Interviewer: The target is the polymer-forming cytoskeletal protein from Odoribacter.

Target sequence: MGQSDFNIGNSGSLILEGTVVKGDIFSDKNVCLKGTLTGNVHCKATFFLPAGAKVEGNVSCADLLSAGLITGDVQVSGKACLKESAVIKGHLVTSCLLLHPRTVIEKGLKLQDRTVK

Starting minibinder: SPNWEDQIASVLLEPPDPEEAPREVREGIANVMRIAESYPGVLAVRFLGVRELPGGKWEATFLVRKKKPNQ

In silico complex, binder last:
Amino acid sequence: MGQSDFNIGNSGSLILEGTVVKGDIFSDKNVCLKGTLTGNVHCKATFFLPAGAKVEGNVSCADLLSAGLITGDVQVSGKACLKESAVIKGHLVTSCLLLHPRTVIEKGLKLQDRTVK
Amino acid sequence: SPNWEDQIASVLLEPPDPEEAPREVREGIANVMRIAESYPGVLAVRFLGVRELPGGKWEATFLVRKKKPNQ
């Protein structure tokens, strides 16, 4: 156990370490994935992806807290928080980004918070 | 009128080691520039400045020049 940053409380779904899911996740509530998903995530709340966890697919969520691996594209309508071990192999689009300096986003980052005219 | 537009964008950096924060922040700025330059349609990224915030966070601000959408 150990890390409380990835605590979804009593109002969400938790997929435990060692679990492999093939298919898509759709949730109106928080989701914490400690295992591996082959498929896409559509979460209307906060998606938590701790270190060692993986999504092989795309992620769409309101807020993201990740220390794991996402191989597809990520769209976060609110805040993305990427911890040191986080990797996104696709694009990241988000309104607000907090990251450790060495976080990896391989195909690019788009921030939608400000526009210069 | 140019075929490009500029956007000011900010990113929060959270260096894991406070003793190495200045170096890690410089590395983070370089990393953010590389990632932002990789996004389709981005022509240039210029670092504008960085400031330390409470809680060990650092706000880095950039000017992003990109192609106007469509056309």
């Amino acid at each position: 156990m150990g890390q409380s940053d990835f605590n979804i409380g009593n109002s969400g779904s938790l997929i435990l370490e060692g679990t492999v899911v093939k298919g898509d996740i759709f949730s109106d509530k928080n989701v914490c994935l400690k295992g591996t998903l082959t498929g896409n995530v559509h979460c209307k709340a906060t998606f938590f992806l701790p270190a060692g966890a993986k999504v092989e697919g795309n992620v769409s969520c309101a807020d993201l807290l990740s220390a794991g691996l996402i191989t597809g594209d990520v769209q976060v309508s609110g805040k993305a928080c990427l911890k040191e071990s986080a990797v996104i192999k696709g694009h990241l689009v988000t309104s607000c980004l907090l990251l450790h300096p060495r976080t990896v986003i391989e195909k690019g980052l788009k921030l939608q918070d400000r526009t210069v005219k | 009128s140019p075929n490009w537009e500029d956007q000011i964008a900010s990113v929060l950096l959270e260096p894991p080691d406070p003793e190495e924060a200045p170096r890690e922040v410089r590395e983070g700025i370089a990393n953010v520039m590389r990632i932002a330059e990789s996004y389709p349609g981005v022509l240039a990224v210029r670092f504008l400045g960085v400031r330390e915030l409470p809680g060990g966070k650092w706000e880095a601000t950039f000017l992003v020049r990109k192609k106007k959408p469509n056309q």

Designer: Every structure and outcome here is a computed prediction, not an experimental measurement.

Interviewer: The first mutant changes the binder's proline 16 to serine, in a loop resting against the target's His100. What happens?

Designer: Predicted binding is improved, so this mutant becomes the reference, the design that later substitutions build on and are compared with. Ser16 hydrogen-bonds to the target's Glu84 and His100, suggesting that a hydroxyl suits this polar spot.

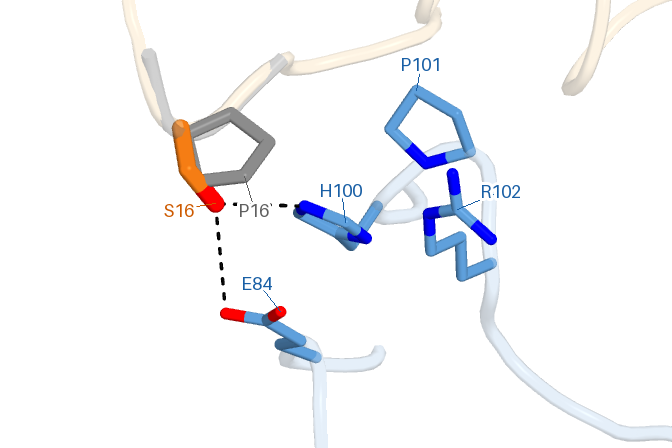
Proline 16 to serine, with the old side chain gray, the new one orange, and target Glu84, His100, Pro101 and Arg102 blue. Throughout, dashed lines are the polar contacts of just the one model drawn; the discussion ignores those that don't recur across predictions.

Interviewer: Asn31, in the binder's first helix, hydrogen-bonds to the target backbone at Pro101 and Thr103. What about asparagine 31 to phenylalanine?

Designer: It is predicted to destabilize the complex severely, and no reliable binding arrangement emerges. The ring cannot make those bonds and may be too bulky.

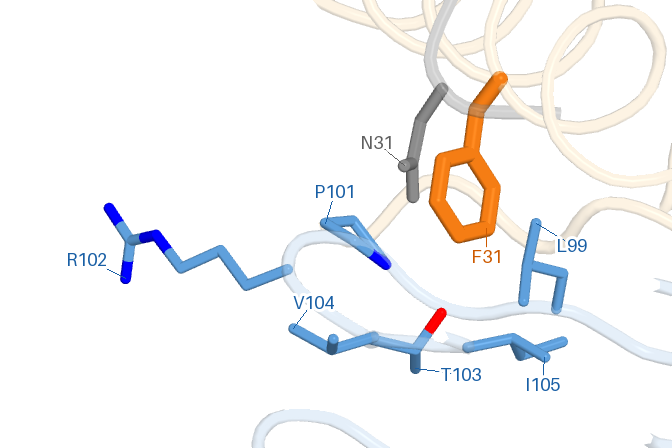
Asparagine 31 to phenylalanine, near target Pro101, Thr103 and Ile105.

Interviewer: And tyrosine 39 to arginine? This binder loop residue lies across the target's His91, Val93, Gly108, Leu109 and Lys110.

Designer: Predicted binding is greatly reduced, and the binder cannot be placed with confidence. A flexible, charged side chain probably replaces a ring poorly on this partly hydrophobic patch.

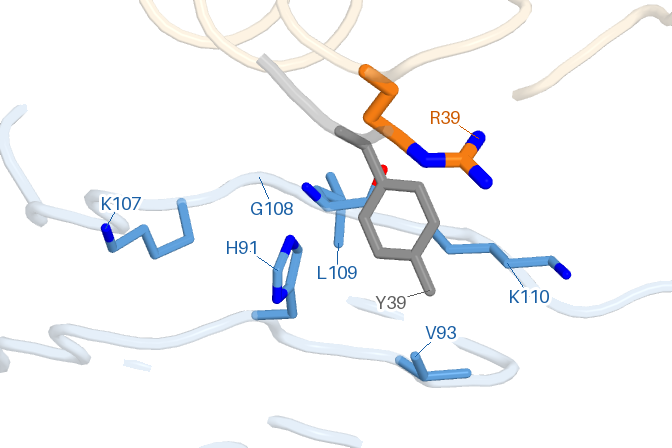
Tyrosine 39 to arginine, near target His91, Val93, Leu109 and Lys110.

Interviewer: The binder's Ser16 bonds to target Glu84 and His100. How does serine 16 to valine fare?

Designer: It is expected to hurt, so serine stays. Valine touches both residues without hydrogen-bonding to them. The binder's Glu14 gains contact with His100, including a backbone hydrogen bond, but that apparently cannot make up for the hydroxyl.

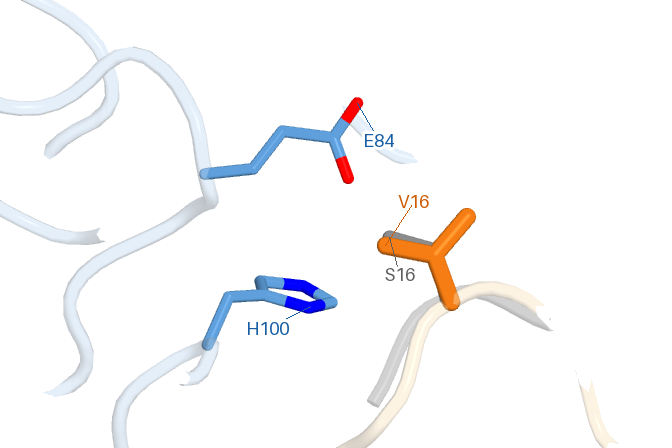
Serine 16 to valine, beside target Glu84 and His100.

Interviewer: What about glycine 28 to isoleucine, where the binder's helix just grazes the target's Pro101?

Designer: Predicted binding is sharply reduced, leaving no trustworthy model of the complex. The helix probably passes too close to the target to fit a branched side chain.

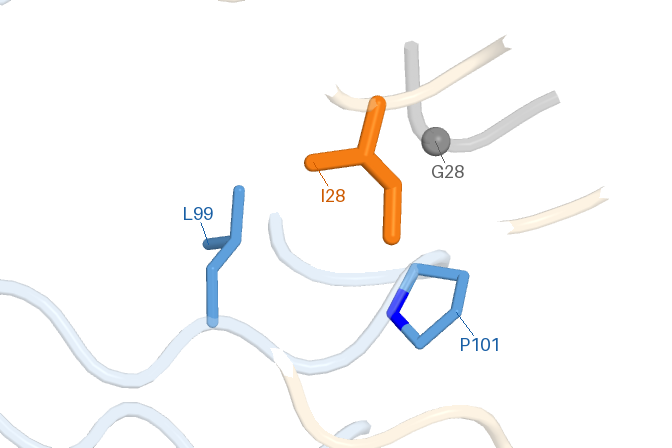
Glycine 28 to isoleucine, near target Leu99 and Pro101.

Interviewer: Further along that helix, Ile35 contacts the target's Ile105 and Leu109 and shares a backbone hydrogen bond with Leu109. What does isoleucine 35 to leucine do?

Designer: It is predicted to stabilize the complex greatly, and it joins Ser16 in the reference. Leu35 keeps the backbone bond and sits against Ile105 and Gly108. The binder's Pro15 now meets target Pro101, although its Glu14 loses a salt bridge to target Lys83 and its Asn31 loses its bonds to the target backbone. Moving the side chain's branch point may improve the fit, but the contacts alone don't explain so large a gain.

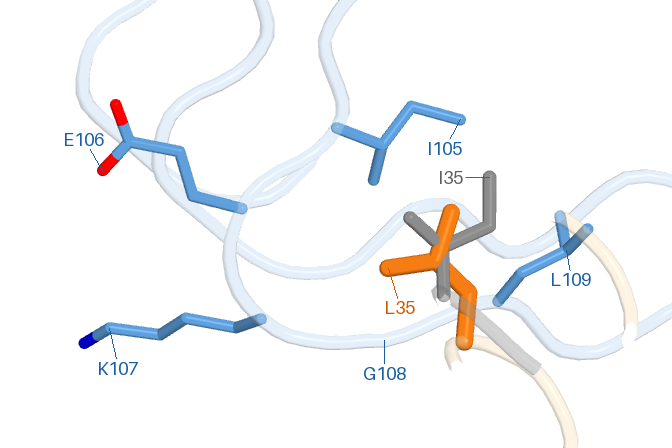
Isoleucine 35 to leucine, against target Ile105, Gly108 and Leu109.

Interviewer: Ser38, in the same helix, brushes the target's Lys107. What about serine 38 to lysine?

Designer: Predicted binding is essentially unchanged, and serine stays. The lysine lies along Lys107 and hydrogen-bonds to the backbone of target Glu106, gains perhaps offset by bringing positive charges together.

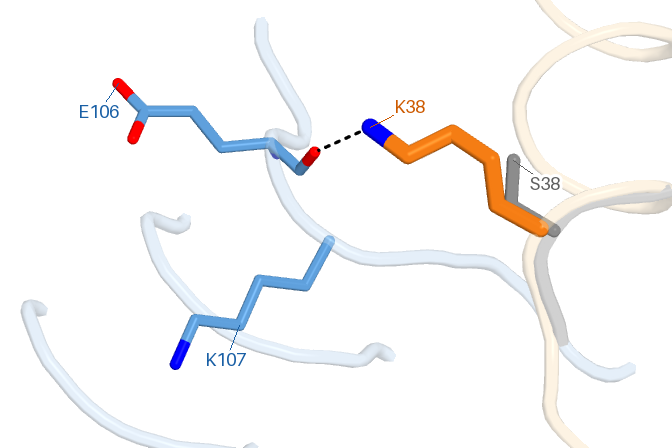
Serine 38 to lysine, beside target Glu106 and Lys107.

Interviewer: In the binder's first strand, Glu14 pairs backbone to backbone with the target's Leu99. What follows from glutamate 14 to phenylalanine?

Designer: That is expected to hurt badly. The pairing survives and the ring touches target Leu98 and Leu99, so the contacts offer no clear explanation.

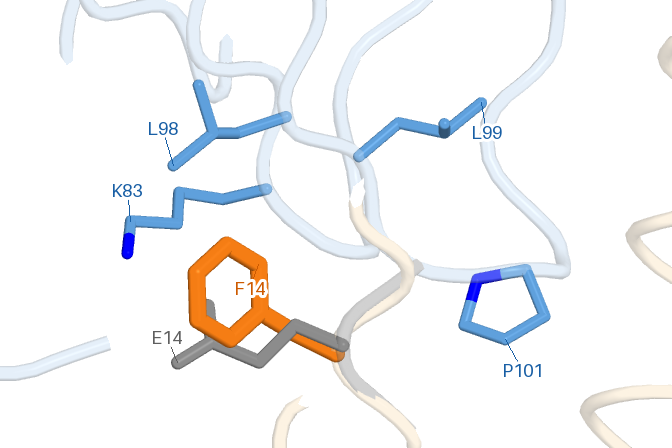
Glutamate 14 to phenylalanine, near target Lys83, Leu98 and Leu99.

Interviewer: And glutamate 14 to valine, at that same backbone pairing?

Designer: Predicted binding is again much reduced. Valine keeps the pairing and meets target Leu98 and His100, but the binder's Pro15 leaves target Pro101 and its Ser16 loses the bond to His100. Disturbing that loop may contribute.

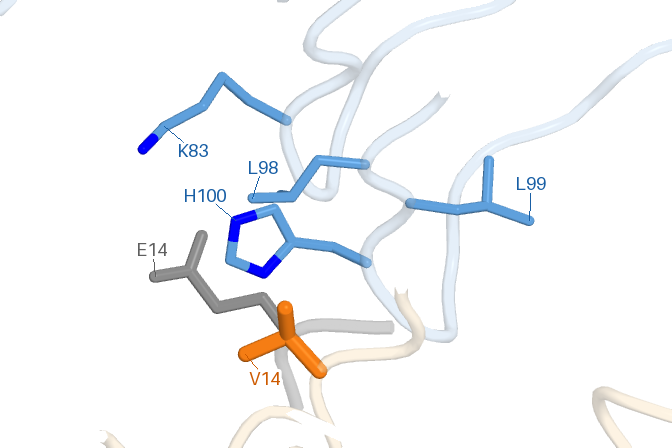
Glutamate 14 to valine, near target Leu98, Leu99 and His100.

Interviewer: Val11, on the same binder strand, nestles among the target's Leu97, Leu99 and Leu111. What about valine 11 to lysine?

Designer: It is predicted to destabilize the complex strongly, and the binder's placement becomes uncertain. Burying a charge among leucines is the likely cost.

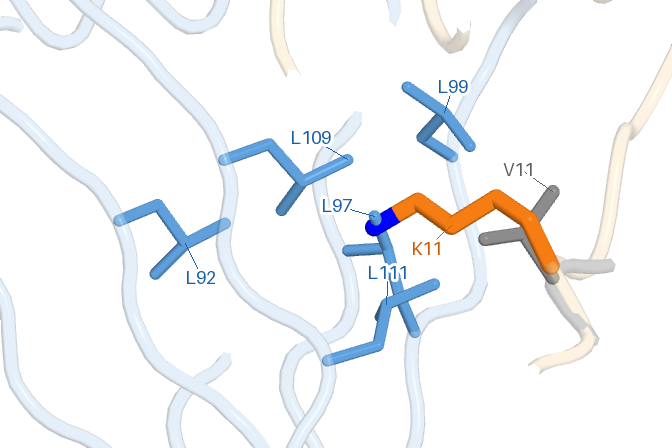
Valine 11 to lysine, laid onto the earlier design's pose, with target Leu97, Leu99 and Leu111.

Interviewer: Back at the binder's light contact with target Lys107, how does serine 38 to glutamate fare?

Designer: Predicted binding is greatly reduced. Glutamate only skims the target's Glu106 and Lys107, forming no salt bridge. Repulsion from Glu106 is possible, which would fit lysine being tolerated, but such faint contacts leave the cause uncertain.

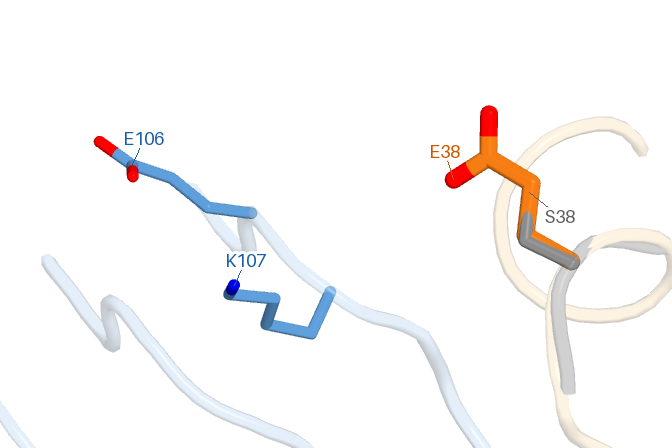
Serine 38 to glutamate, beside target Glu106 and Lys107.

Interviewer: What about glutamate 14 to glycine, where the binder's backbone pairs with target Leu99?

Designer: This one is expected to hurt. The pairing holds, but the binder's Leu13 and Pro15 lose touch with target Pro101, and its Ser16 no longer bonds to target His100. Glycine's flexibility may loosen the end of the strand.

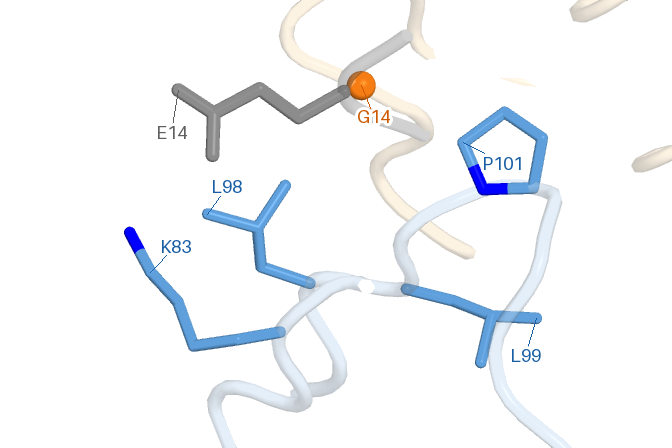
Glutamate 14 to glycine, near target Leu98, Leu99 and Pro101.

Interviewer: Earlier in that strand, Gln7 hydrogen-bonds to the target's Leu111 backbone and to Asp113. What does glutamine 7 to glutamate do?

Designer: Predicted binding is reduced by a wide margin. Those bonds vanish and a negative charge sits near Asp113, while the binder's Lys66 ends up near target Lys110. Swapping a hydrogen-bond donor for a repelling charge probably accounts for it.

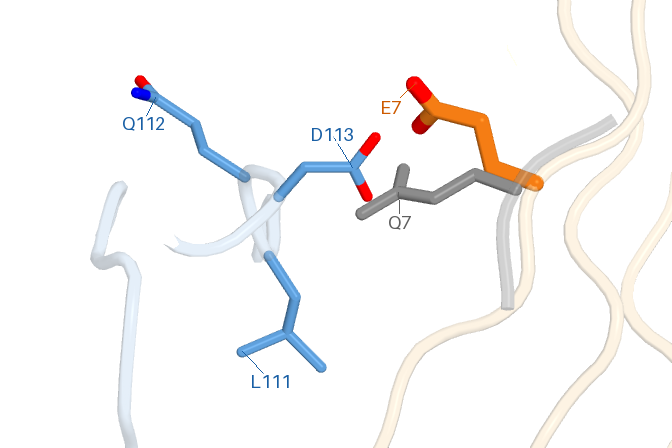
Glutamine 7 to glutamate, near target Leu111, Gln112 and Asp113.

Interviewer: The binder's helical Glu24 touches target Pro101 and forms a salt bridge with Arg102. And glutamate 24 to arginine?

Designer: It is predicted to destabilize the complex considerably. Arginine contacts both residues, but like charges now face each other, so attraction has presumably become repulsion.

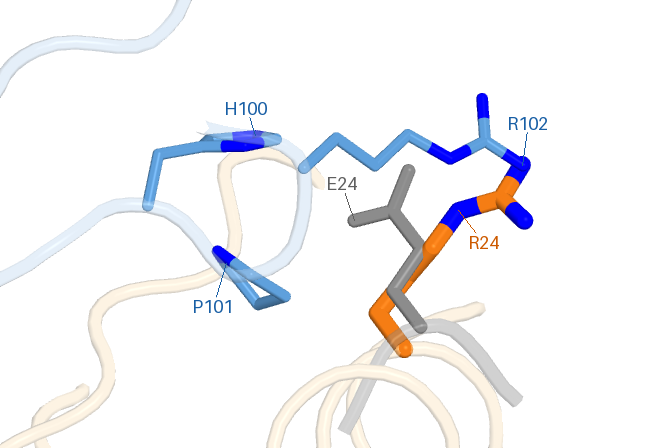
Glutamate 24 to arginine, near target His100, Pro101 and Arg102.

Interviewer: Ala36, also in that helix, scarcely reaches the target's Leu109. What about alanine 36 to phenylalanine?

Designer: It is expected to help, and the reference now carries it with Ser16 and Leu35. The ring settles against target Leu109 and Leu111, while the binder's Val11 gives up its contact with Leu111. Phenylalanine seems to fill hydrophobic space that alanine leaves open.

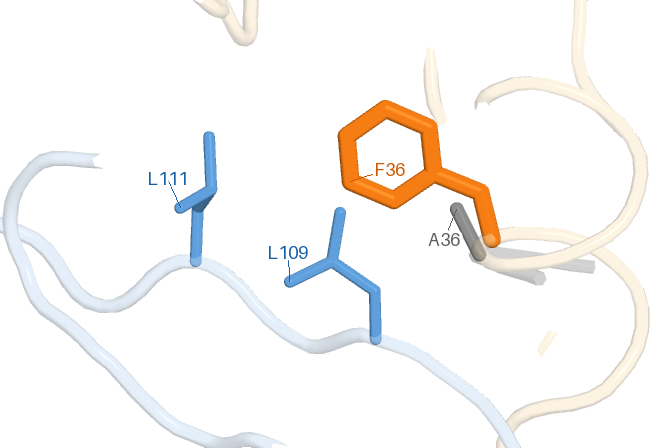
Alanine 36 to phenylalanine, against target Leu109 and Leu111.

Interviewer: In this reference, Ser38 lightly touches target Lys107 and Gly108. What does serine 38 to lysine do here?

Designer: Once more predicted binding is about the same, and the substitution is not kept. Lysine again reaches the target's Glu106 backbone and Lys107, apparently for no net benefit.

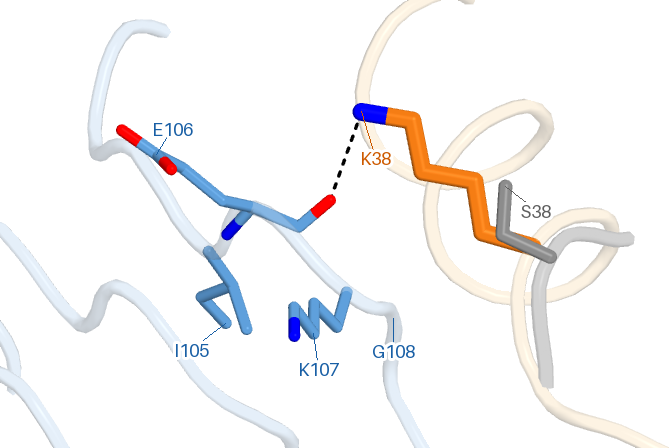
Serine 38 to lysine, near target Ile105, Glu106, Lys107 and Gly108.

Interviewer: Lys57, in the binder's third strand, leans on the target's Leu98. What about lysine 57 to isoleucine?

Designer: That leaves predicted binding effectively unchanged, so lysine remains. Isoleucine also touches Leu98, suggesting that either side chain's hydrocarbon portion will serve.

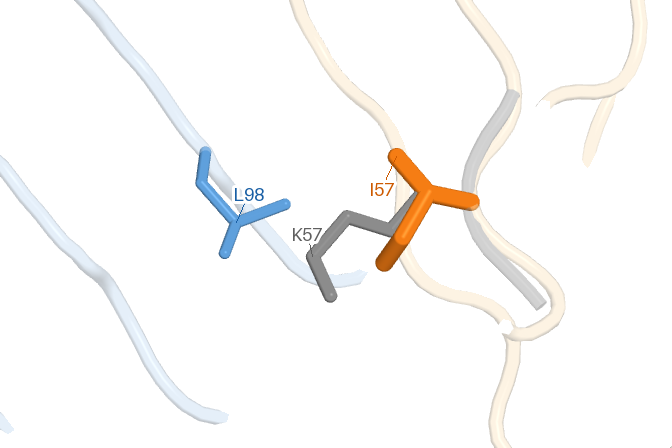
Lysine 57 to isoleucine, beside target Leu98.

Interviewer: And valine 25 to tyrosine, where the binder's helix makes glancing contact with target Pro101?

Designer: It is expected to hurt a great deal. Tyrosine finds no lasting target contact, and the binder's Leu13 loses Pro101, though its Leu35 gains contact with target Leu109. The large ring may disturb the binder's own packing.

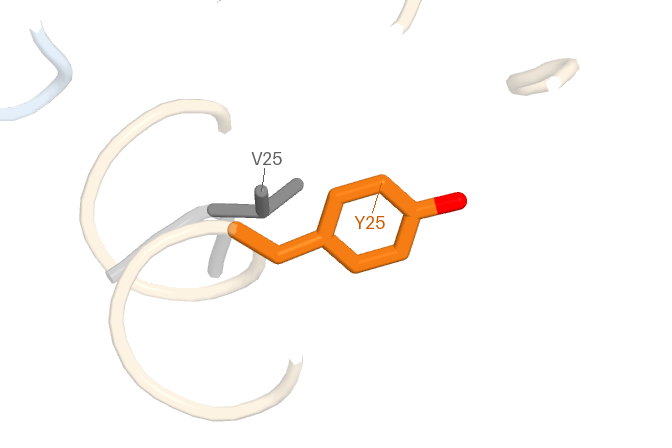
Valine 25 to tyrosine, with no target residue close enough to be drawn.

Interviewer: The binder's Glu14 now touches target Leu98 as well as pairing with Leu99. How does glutamate 14 to isoleucine fare?

Designer: Predicted binding is roughly unchanged, and glutamate stays. Isoleucine preserves those interactions. The binder's Gln7 and Val11 gain contact with target Asp113 and Leu99, respectively, while its Lys57 loses Leu98. A charge therefore seems dispensable here. The contacts don't settle why isoleucine is tolerated when valine and phenylalanine are not, and those mutants also lack Phe36.

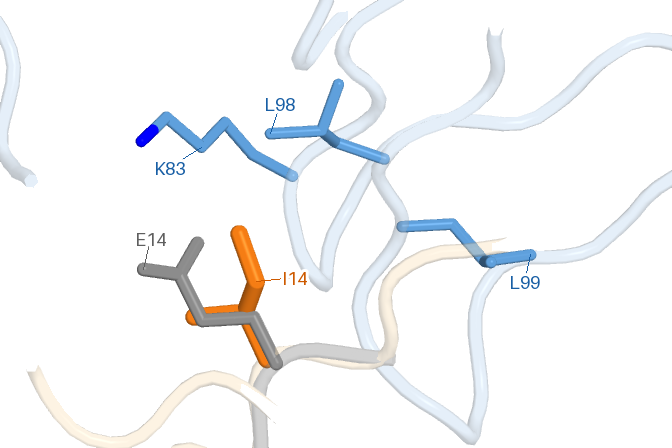
Glutamate 14 to isoleucine, near target Lys83, Leu98 and Leu99.

Interviewer: Which design ranks highest overall?

Designer: The one combining proline 16 to serine, isoleucine 35 to leucine and alanine 36 to phenylalanine. Its predicted binding is greatly improved over the start, and its interface is modelled with confidence.

Final sequence: SPNWEDQIASVLLEPSDPEEAPREVREGIANVMRLFESYPGVLAVRFLGVRELPGGKWEATFLVRKKKPNQ

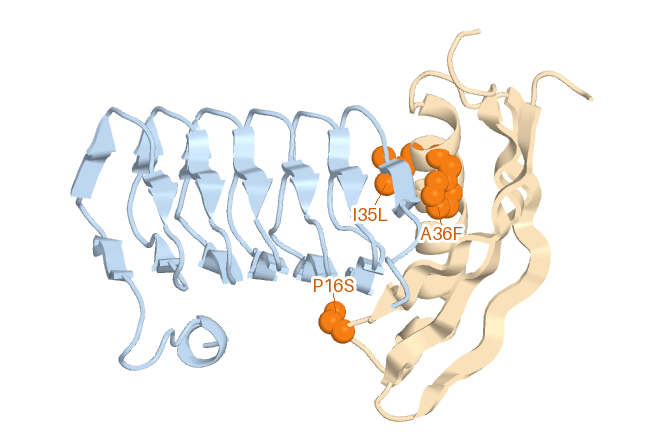
The whole final complex, with the target pale blue, the binder pale orange and the side chains that differ from the start as orange spheres.

Interviewer: What does this target want from a binder?

Designer: The predictions favor a strand whose backbone, at binder positions 12 and 14, pairs with the target's Leu97 and Leu99, with hydrophobic Val11 and Leu13 alongside. They also favor leucine at binder position 35 and aromatic rings at 36 and 39, covering the target's Val93, Ile105, Leu109 and Leu111.

Around that core, they prefer matched polar groups on the binder: an amide at 7 for the target's Leu111 backbone, a small hydroxyl at 16 for His100, an acid at 24 near His100 and Arg102, and asparagine at 31 for the Thr103 backbone. Binder position 57 accepts lysine or isoleucine, and 38 serine or lysine.

They disfavor a buried charge at binder position 11, acids at 7 or 38, arginine at 24 or 39, and added bulk at 25, 28 or 31. At 14, glutamate or isoleucine is the safer predicted choice, since an intact backbone pairing does not by itself preserve predicted binding.